Mutating a nanobody against a barstar family protein

The target is a barstar family protein from Bacteroidota: MNHKTYKIKGNKIHSISDFYQEINRLFMKNENWNLGESLDALDDLLYGGYGDLFGLDKITILWKNSEESKKSLGYETTKIYYESKISQPEKYNVKKIKIDLKELQENKGKTYFEIIIEIFKSHKNIELILQ

The starting nanobody, numbered sequentially rather than by an antibody scheme, is: QVQLVESGGGLVQAGGSLKVSCAASGRTISGFYMAWFRQAPGKEREFVSGIYPSGRTDYADSVKGRFTISRDNTKNTVSLQMDSLKPEDTAVYYCAAIEGASLSPTLPGGYSYWGQGTQVTVSS

This is the structural model for those sequences.
Amino acid sequence: MNHKTYKIKGNKIHSISDFYQEINRLFMKNENWNLGESLDALDDLLYGGYGDLFGLDKITILWKNSEESKKSLGYETTKIYYESKISQPEKYNVKKIKIDLKELQENKGKTYFEIIIEIFKSHKNIELILQ
Amino acid sequence: QVQLVESGGGLVQAGGSLKVSCAASGRTISGFYMAWFRQAPGKEREFVSGIYPSGRTDYADSVKGRFTISRDNTKNTVSLQMDSLKPEDTAVYYCAAIEGASLSPTLPGGYSYWGQGTQVTVSS
Repeated sequence: MNHKTYKIKGNKIHSISDFYQEINRLFMKNENWNLGESLDALDDLLYGGYGDLFGLDKITILWKNSEESKKSLGYETTKIYYESKISQPEKYNVKKIKIDLKELQENKGKTYFEIIIEIFKSHKNIELILQ
Repeated sequence: QVQLVESGGGLVQAGGSLKVSCAASGRTISGFYMAWFRQAPGKEREFVSGIYPSGRTDYADSVKGRFTISRDNTKNTVSLQMDSLKPEDTAVYYCAAIEGASLSPTLPGGYSYWGQGTQVTVSS
């Protein structure tokens, strides 16, 4: 049973881009390409078809200093993220994003941090531990 | 960057099969979401199928079960096997690519690279 533990350095995550830099550092170091900076790319990585996850049966992710990351990827970051996409209807499904933004503003939605957590948890071979 | 060239289009009878291919150059497609779109005369370009770096696939409802997308990262190609073809499948088929992933893979505006298209004609 191939099992590996990874540490996300949460104190280095001050933006969405910082998060993907950390993901690339941990999981893509032996690839000749970088994971794109999107939630769909993150989800795709976690299927284990490439990168450092290839060939592993189970992984444990220790998210160090996760409260700092939670703050950095919180409400304001998430609001700006949605707003930037709403201005680009040719690239993004603006109807859906407007709903997500409205839910966020009504305290019924998820922050970017919470969406990331949900993606990790949706993959049964991954144990995520917030520290 | 990335140049995409489609091939394999042609004339085929209804019920027949055809395979179209997309050759990429400039960069490896390993990290790209690769997609096929098609456009019939007088209609908007529509999503047909896509494939993630992981090998996961998406299909439009109108082609699910009949079309199969595949990628070959060593040859830097993506292919669309089209079986049980119908006259309504007649279109120019376009290969498209975006690095990473798309929140809205069915929207053409999200793709950074496009091929010139290959004509597929299905006669009744």

All structures and outcomes here come from a structure prediction model, and real binding may differ.

The first mutant, P53->F in the binder's CDR2, is predicted to bind worse than the starting design. Proline rests against target Y50, and phenylalanine keeps that contact while also reaching target W33. The added contact does not explain the setback, though the loop may depend on proline's rigid backbone. The starting design remains the current lead.

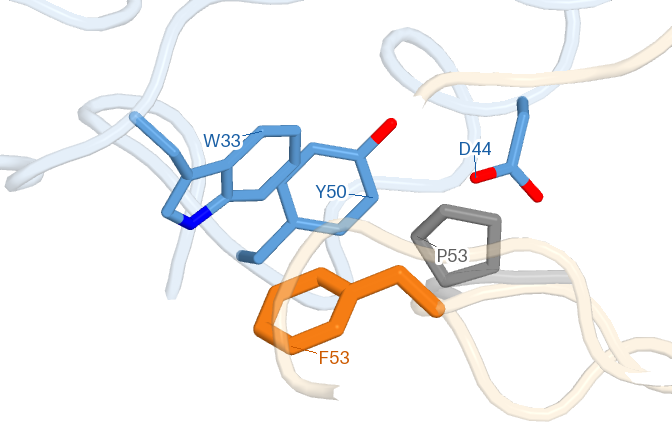
P53->F beside target W33, D44 and Y50, with the old side chain gray, the new one orange and target residues blue. These views use one predicted model apiece and draw its polar contacts as dashes; a bond that most other predictions lack is treated as absent in the text.

L103->G + S104->D, in CDR3, is computed to be favorable. Glycine gives up leucine's packing against target Y92, but binder D104 now lies against that residue. Position 104 also trades a hydrogen bond to the backbone of target N93 for a backbone-to-backbone bond with target K91, while binder A101 leaves target D40. A more flexible loop may settle better here, although neither mutation can be credited alone. This mutant becomes the current lead.

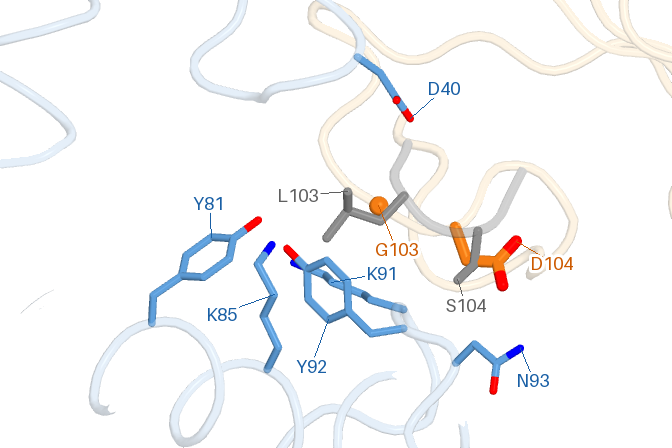
L103->G + S104->D, with target residues including D40, K91, Y92 and N93.

With S30->G in CDR1, predicted binding is about the same. Serine and glycine each only graze target W33, so the hydroxyl seems to contribute little. Binder D104 loses contact with target Y92, and binder G109 its backbone bond to target E90, at no evident cost. The current lead keeps S30.

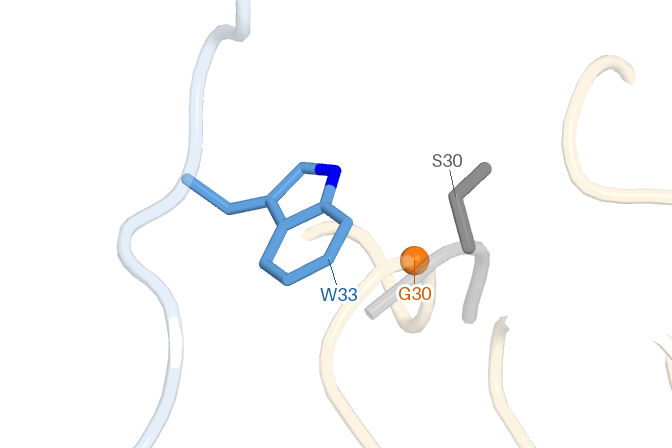
S30->G next to target W33.

The mutant S54->V + L107->F is less likely to bind, by the model, and is set aside. In CDR2, S54 hydrogen-bonds to target D44 through its backbone and its hydroxyl. Valine keeps the backbone bond but replaces the other with packing against target D44, Y47 and Y50. In CDR3, F107 touches target K91, Y92 and N93 instead of E90, K91 and Y92, and binder D104 loses its hold on that loop. Either mutation could be responsible.

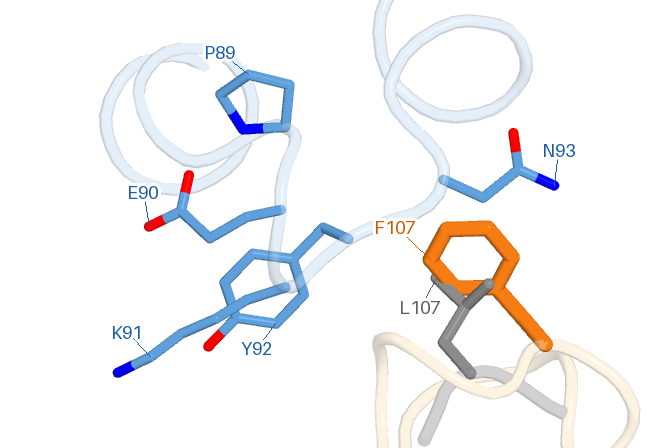
L107->F against the target stretch from P89 to N93.

S54->R alone makes predicted binding far weaker, and the current lead stands. Arginine might seem a natural partner for the acidic target D44, yet the model cannot place this binder reliably. Plausibly, a long side chain does not fit where the small serine bonds at close range.

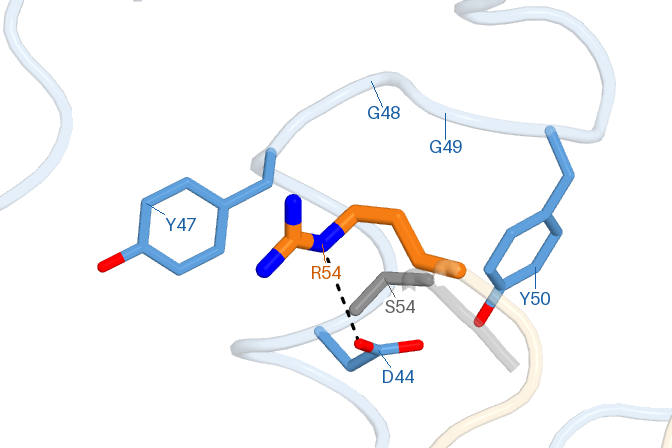
S54->R with target D44, Y47, G48, G49 and Y50.

S30->N + S54->L + A101->I is computed to be strongly unfavorable and is dropped. Binder N30 still just brushes target W33, and binder I101 keeps alanine's backbone bond to target S38. Binder L54 nestles among target W33, D44, L45 and Y50 and gains backbone bonds to target G49 and Y50, but has no hydroxyl for D44. Nearby, binder R56 exchanges its salt bridge with target D44 for one with D40, and binder P53 leaves target Y50. The disturbed CDR2 is a likely cause, though it is not isolated here.

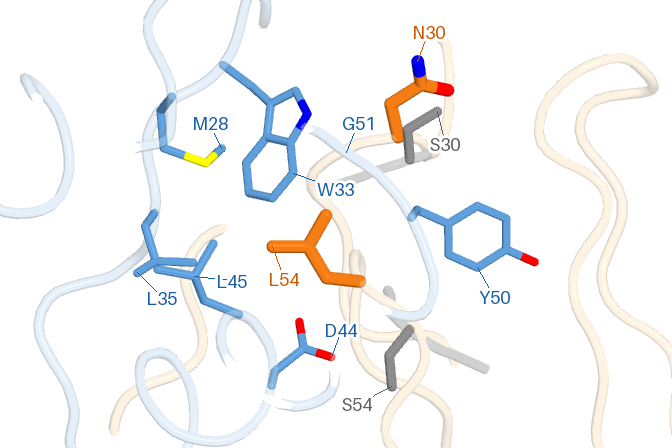
S54->L + S30->N, with target residues including W33, D44, L45 and Y50.

The S54->K mutant is predicted to bind much worse, so serine stays. As with arginine, no trustworthy arrangement of the complex emerges, leaving no new contacts to read. Positive charge near target D44 appears to be no substitute for serine's compact hydrogen bonding.

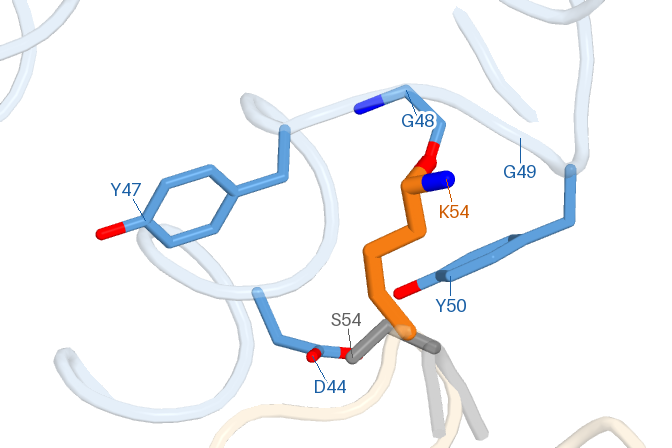
S54->K with target D44, Y47, G48, G49 and Y50.

S102->N in CDR3 is computed to be roughly neutral. Serine only skims target S38 and Y92, whereas the longer amide reaches Y92 with a hydrogen bond. Binder D104 meanwhile stops leaning on the same tyrosine, so gain and loss may cancel. The mutation is not carried forward.

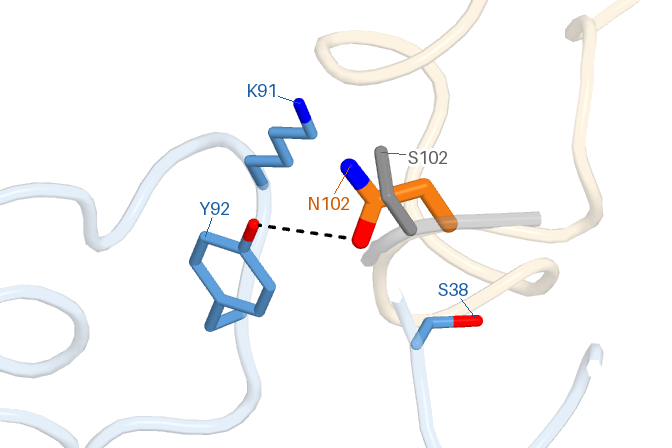
S102->N near target S38, K91 and Y92.

For P53->R + G100->T, predicted binding is far weaker, and the current lead is unchanged. Arginine lies against target W33 and Y50, as proline does in the current lead, but neighboring binder S54 loses its backbone bond to target D44. In CDR3, threonine forfeits glycine's backbone bond to target S38 and scarcely reaches target G36. Proline and glycine have unusual backbone preferences, so replacing them may distort both loops.

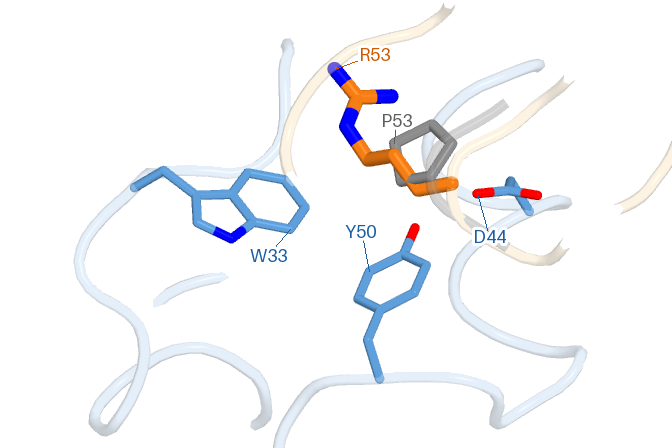
P53->R beside target W33, D44 and Y50.

By the model, G31->A + D104->I + L107->G is much less likely to bind, and it is discarded. A31 in CDR1 makes firmer contact with target W33. However, binder I104 abandons target K91 and Y92 for D40, and binder G107 has no side chain to cover target E90, K91 and Y92. The binder shifts, forming new backbone bonds to target G36 and K91. These apparently fail to compensate for the original CDR3 grip.

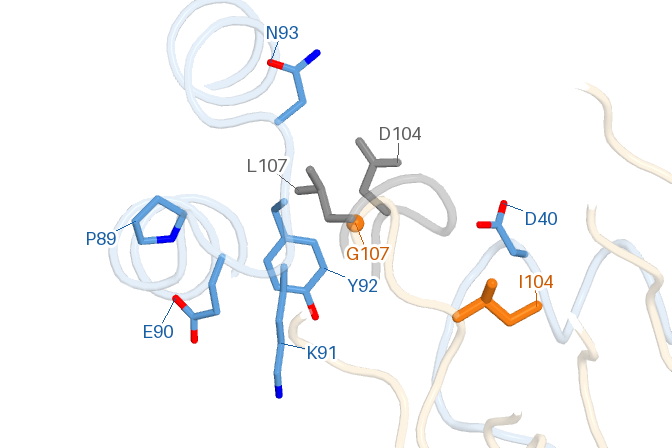
L107->G + D104->I with target D40 and the stretch from P89 to N93.

Y52->N + E99->Y + S102->F is predicted to bind far worse and is not kept. In the current lead, Y52 of CDR2 rests on target D44, while in CDR3, E99 lightly touches target W33, and S102 skims target S38 and Y92. The model finds no dependable placement for the mutant, so contacts cannot distinguish the loss of the CDR2 ring from the added bulk in CDR3.

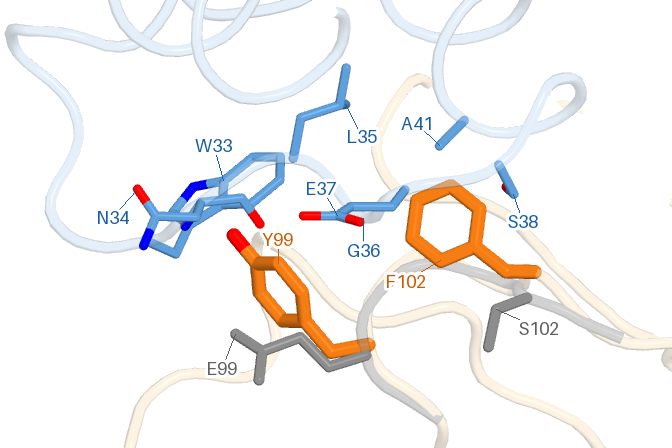
S102->F + E99->Y, laid onto the earlier design's pose, with target W33 through S38 and A41.

G100->W + G109->A, both in CDR3, gives weaker predicted binding, and the current lead keeps its glycines. Tryptophan leans on target G36 but lacks the backbone bond to target S38. Alanine touches target E90 in place of a backbone-to-backbone bond with it. Binder L107 also slips off target E90 and Y92, and binder D104 off Y92. Side chains at these positions may keep the loop's backbone from approaching closely.

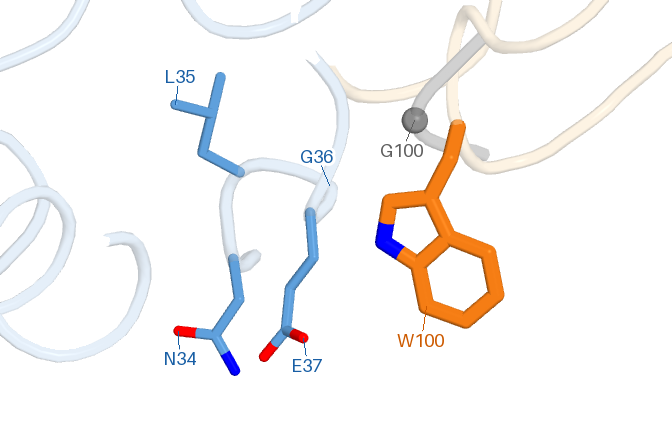
G100->W with target N34, L35, G36 and E37.

On its own, Y52->N is computed to be very unfavorable, so it could account for much of the setback in the triple mutant that contains it. Asparagine hydrogen-bonds to target D44 where tyrosine packs against it. Elsewhere, binder R56 loses its salt bridge to target D43, binder P53 leaves target W33, and binder D104 leaves target Y92. The ring probably supports the surrounding interface in a way a small amide cannot. Y52 stays.

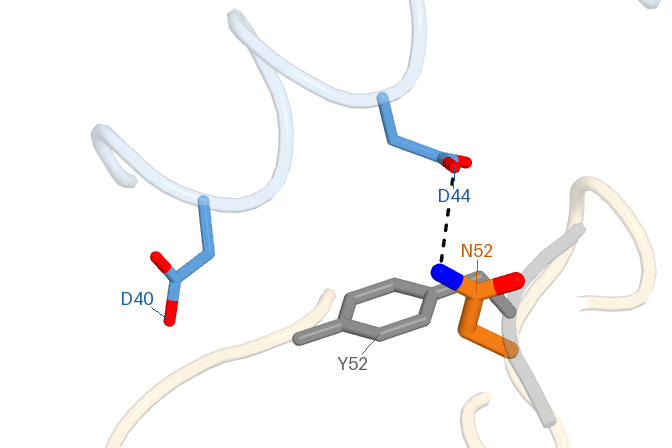
Y52->N near target D40 and D44.

With A101->L in CDR3, predicted binding is stronger. The backbone bond to target S38 survives, and leucine extends onto target D40, A41 and D44, all helical residues. Even an acidic surface offers nonpolar atoms, here an alanine methyl and the aspartates' methylene groups, and leucine probably covers them better than alanine does. This mutant becomes the current lead.

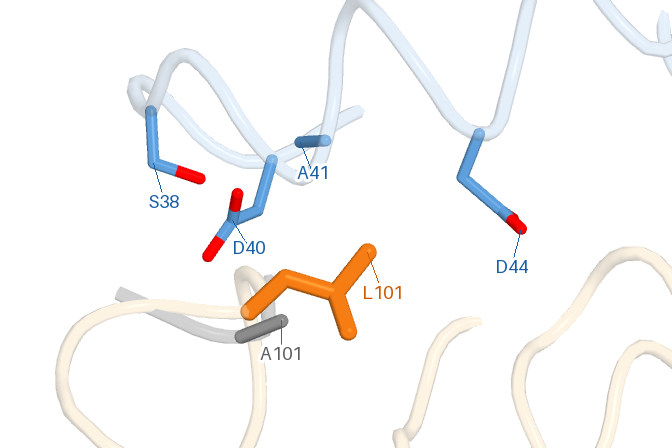
A101->L with target S38, D40, A41 and D44.

T28->K + I98->L + G110->S is more likely to bind, by the model, and takes over as the current lead. Neither K28 in CDR1 nor L98 in CDR3 touches the target consistently. Binder G110 only brushes target E90 and K91, whereas serine hydrogen-bonds to the K91 backbone. Binder S102 also gains a backbone bond to target K91 while giving up a hydrogen bond to target Y92. Firmer anchoring on this target loop is a plausible explanation, but the other two mutations could help indirectly.

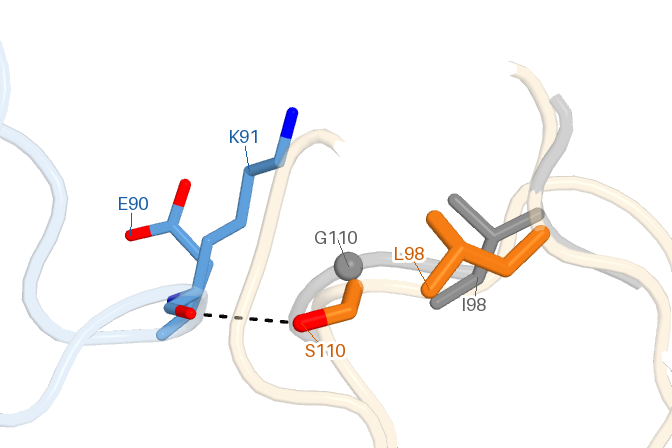
G110->S + I98->L, with target E90 and K91.

The mutant S30->I + L101->A + D104->G is predicted to bind worse and is left behind. Binder I30 makes no more of target W33 than serine does. Binder A101 touches target A41 and D44, but loses leucine's contact with target D40 and the backbone bond to target S38. Binder G104 drops the backbone bond to target K91, as does binder S102. New bonds form to target G36 and S38, evidently without making up the difference. The result fits the earlier benefit of leucine, although glycine at 104 may also loosen CDR3.

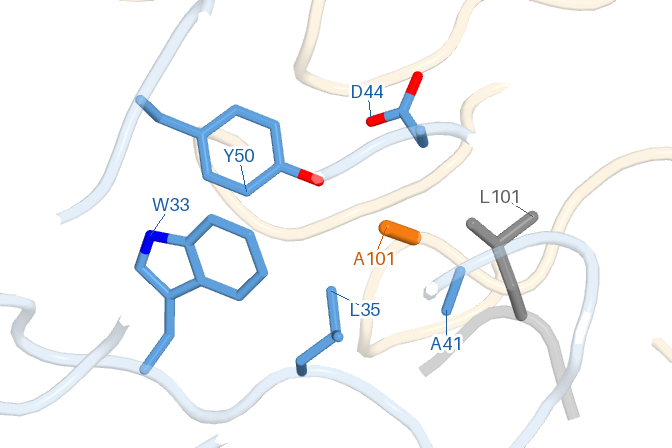
L101->A, with the old binder laid onto the new pose, near target W33, L35, A41, D44 and Y50.

G100->L + L107->D is computed to be highly unfavorable, so the current lead holds. Binder L100 retains the backbone bond to target S38 and adds contact with target A41. Binder D107, however, falls away from target K91 and Y92, which leucine covers, and binder S102, D104 and S110 all lose their hydrogen bonds to target K91. A short, charged side chain is probably a poor replacement for that nonpolar surface and may be repelled by target E90, though a share for position 100 cannot be excluded.

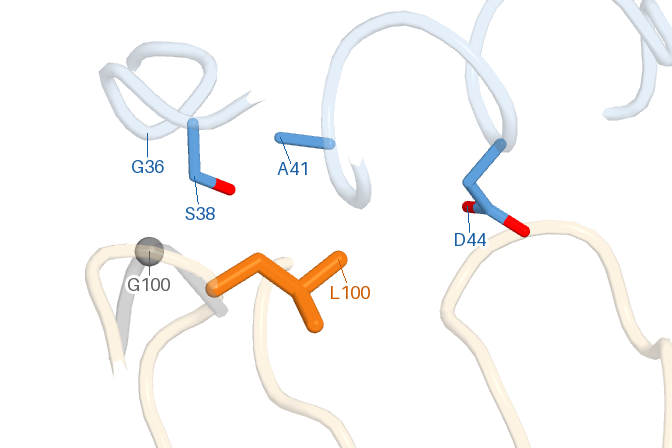
G100->L with target G36, S38, A41 and D44.

The best design overall carries T28->K + I98->L + A101->L + L103->G + S104->D + G110->S. It is predicted to bind far better than the starting nanobody, and the model is confident of its interface. Its sequence is: QVQLVESGGGLVQAGGSLKVSCAASGRKISGFYMAWFRQAPGKEREFVSGIYPSGRTDYADSVKGRFTISRDNTKNTVSLQMDSLKPEDTAVYYCAALEGLSGDPTLPGSYSYWGQGTQVTVSS

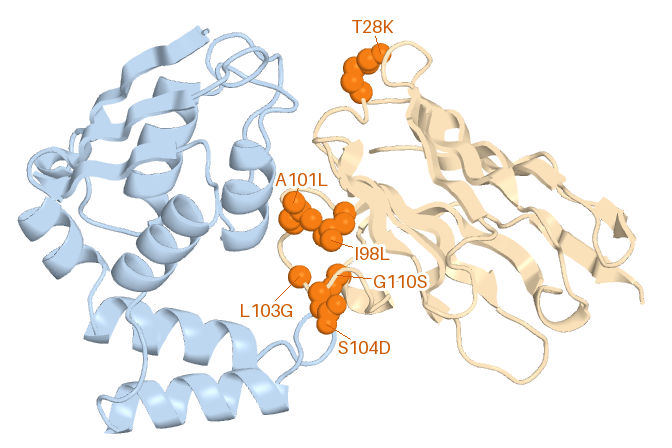
The whole final complex, with the target pale blue, the binder pale orange and the side chains that differ from the start as orange spheres.

The predictions favor a binder that holds two parts of this target, the acidic helical surface around D44 and the loop around K91. For the first, they favor keeping CDR2 intact: the ring of Y52 against target D44, a rigid P53 against target W33 and Y50, a small S54 that hydrogen-bonds twice to target D44, and a positive R56, never mutated here, bridging target D43 and D44. In CDR3, they favor glycine at 100 and leucine at 101, both with backbone bonds to target S38, and with the leucine covering target D40 and A41.

At the target loop, the model favors a nonpolar leucine at binder 107 against target K91 and Y92, together with hydrogen bonds to K91 from the backbones of binder S102 and D104 and the hydroxyl of binder S110. Binder G103 with D104, and S110 with K28 and L98, are supported as combinations. The predictions argue against larger or positively charged side chains at binder 54, replacing P53, shrinking Y52 to an amide and, from combined mutations only, bulk at 100 or the loss of leucine at 107. Extra contacts tend not to help in the model when they come at the expense of these anchors.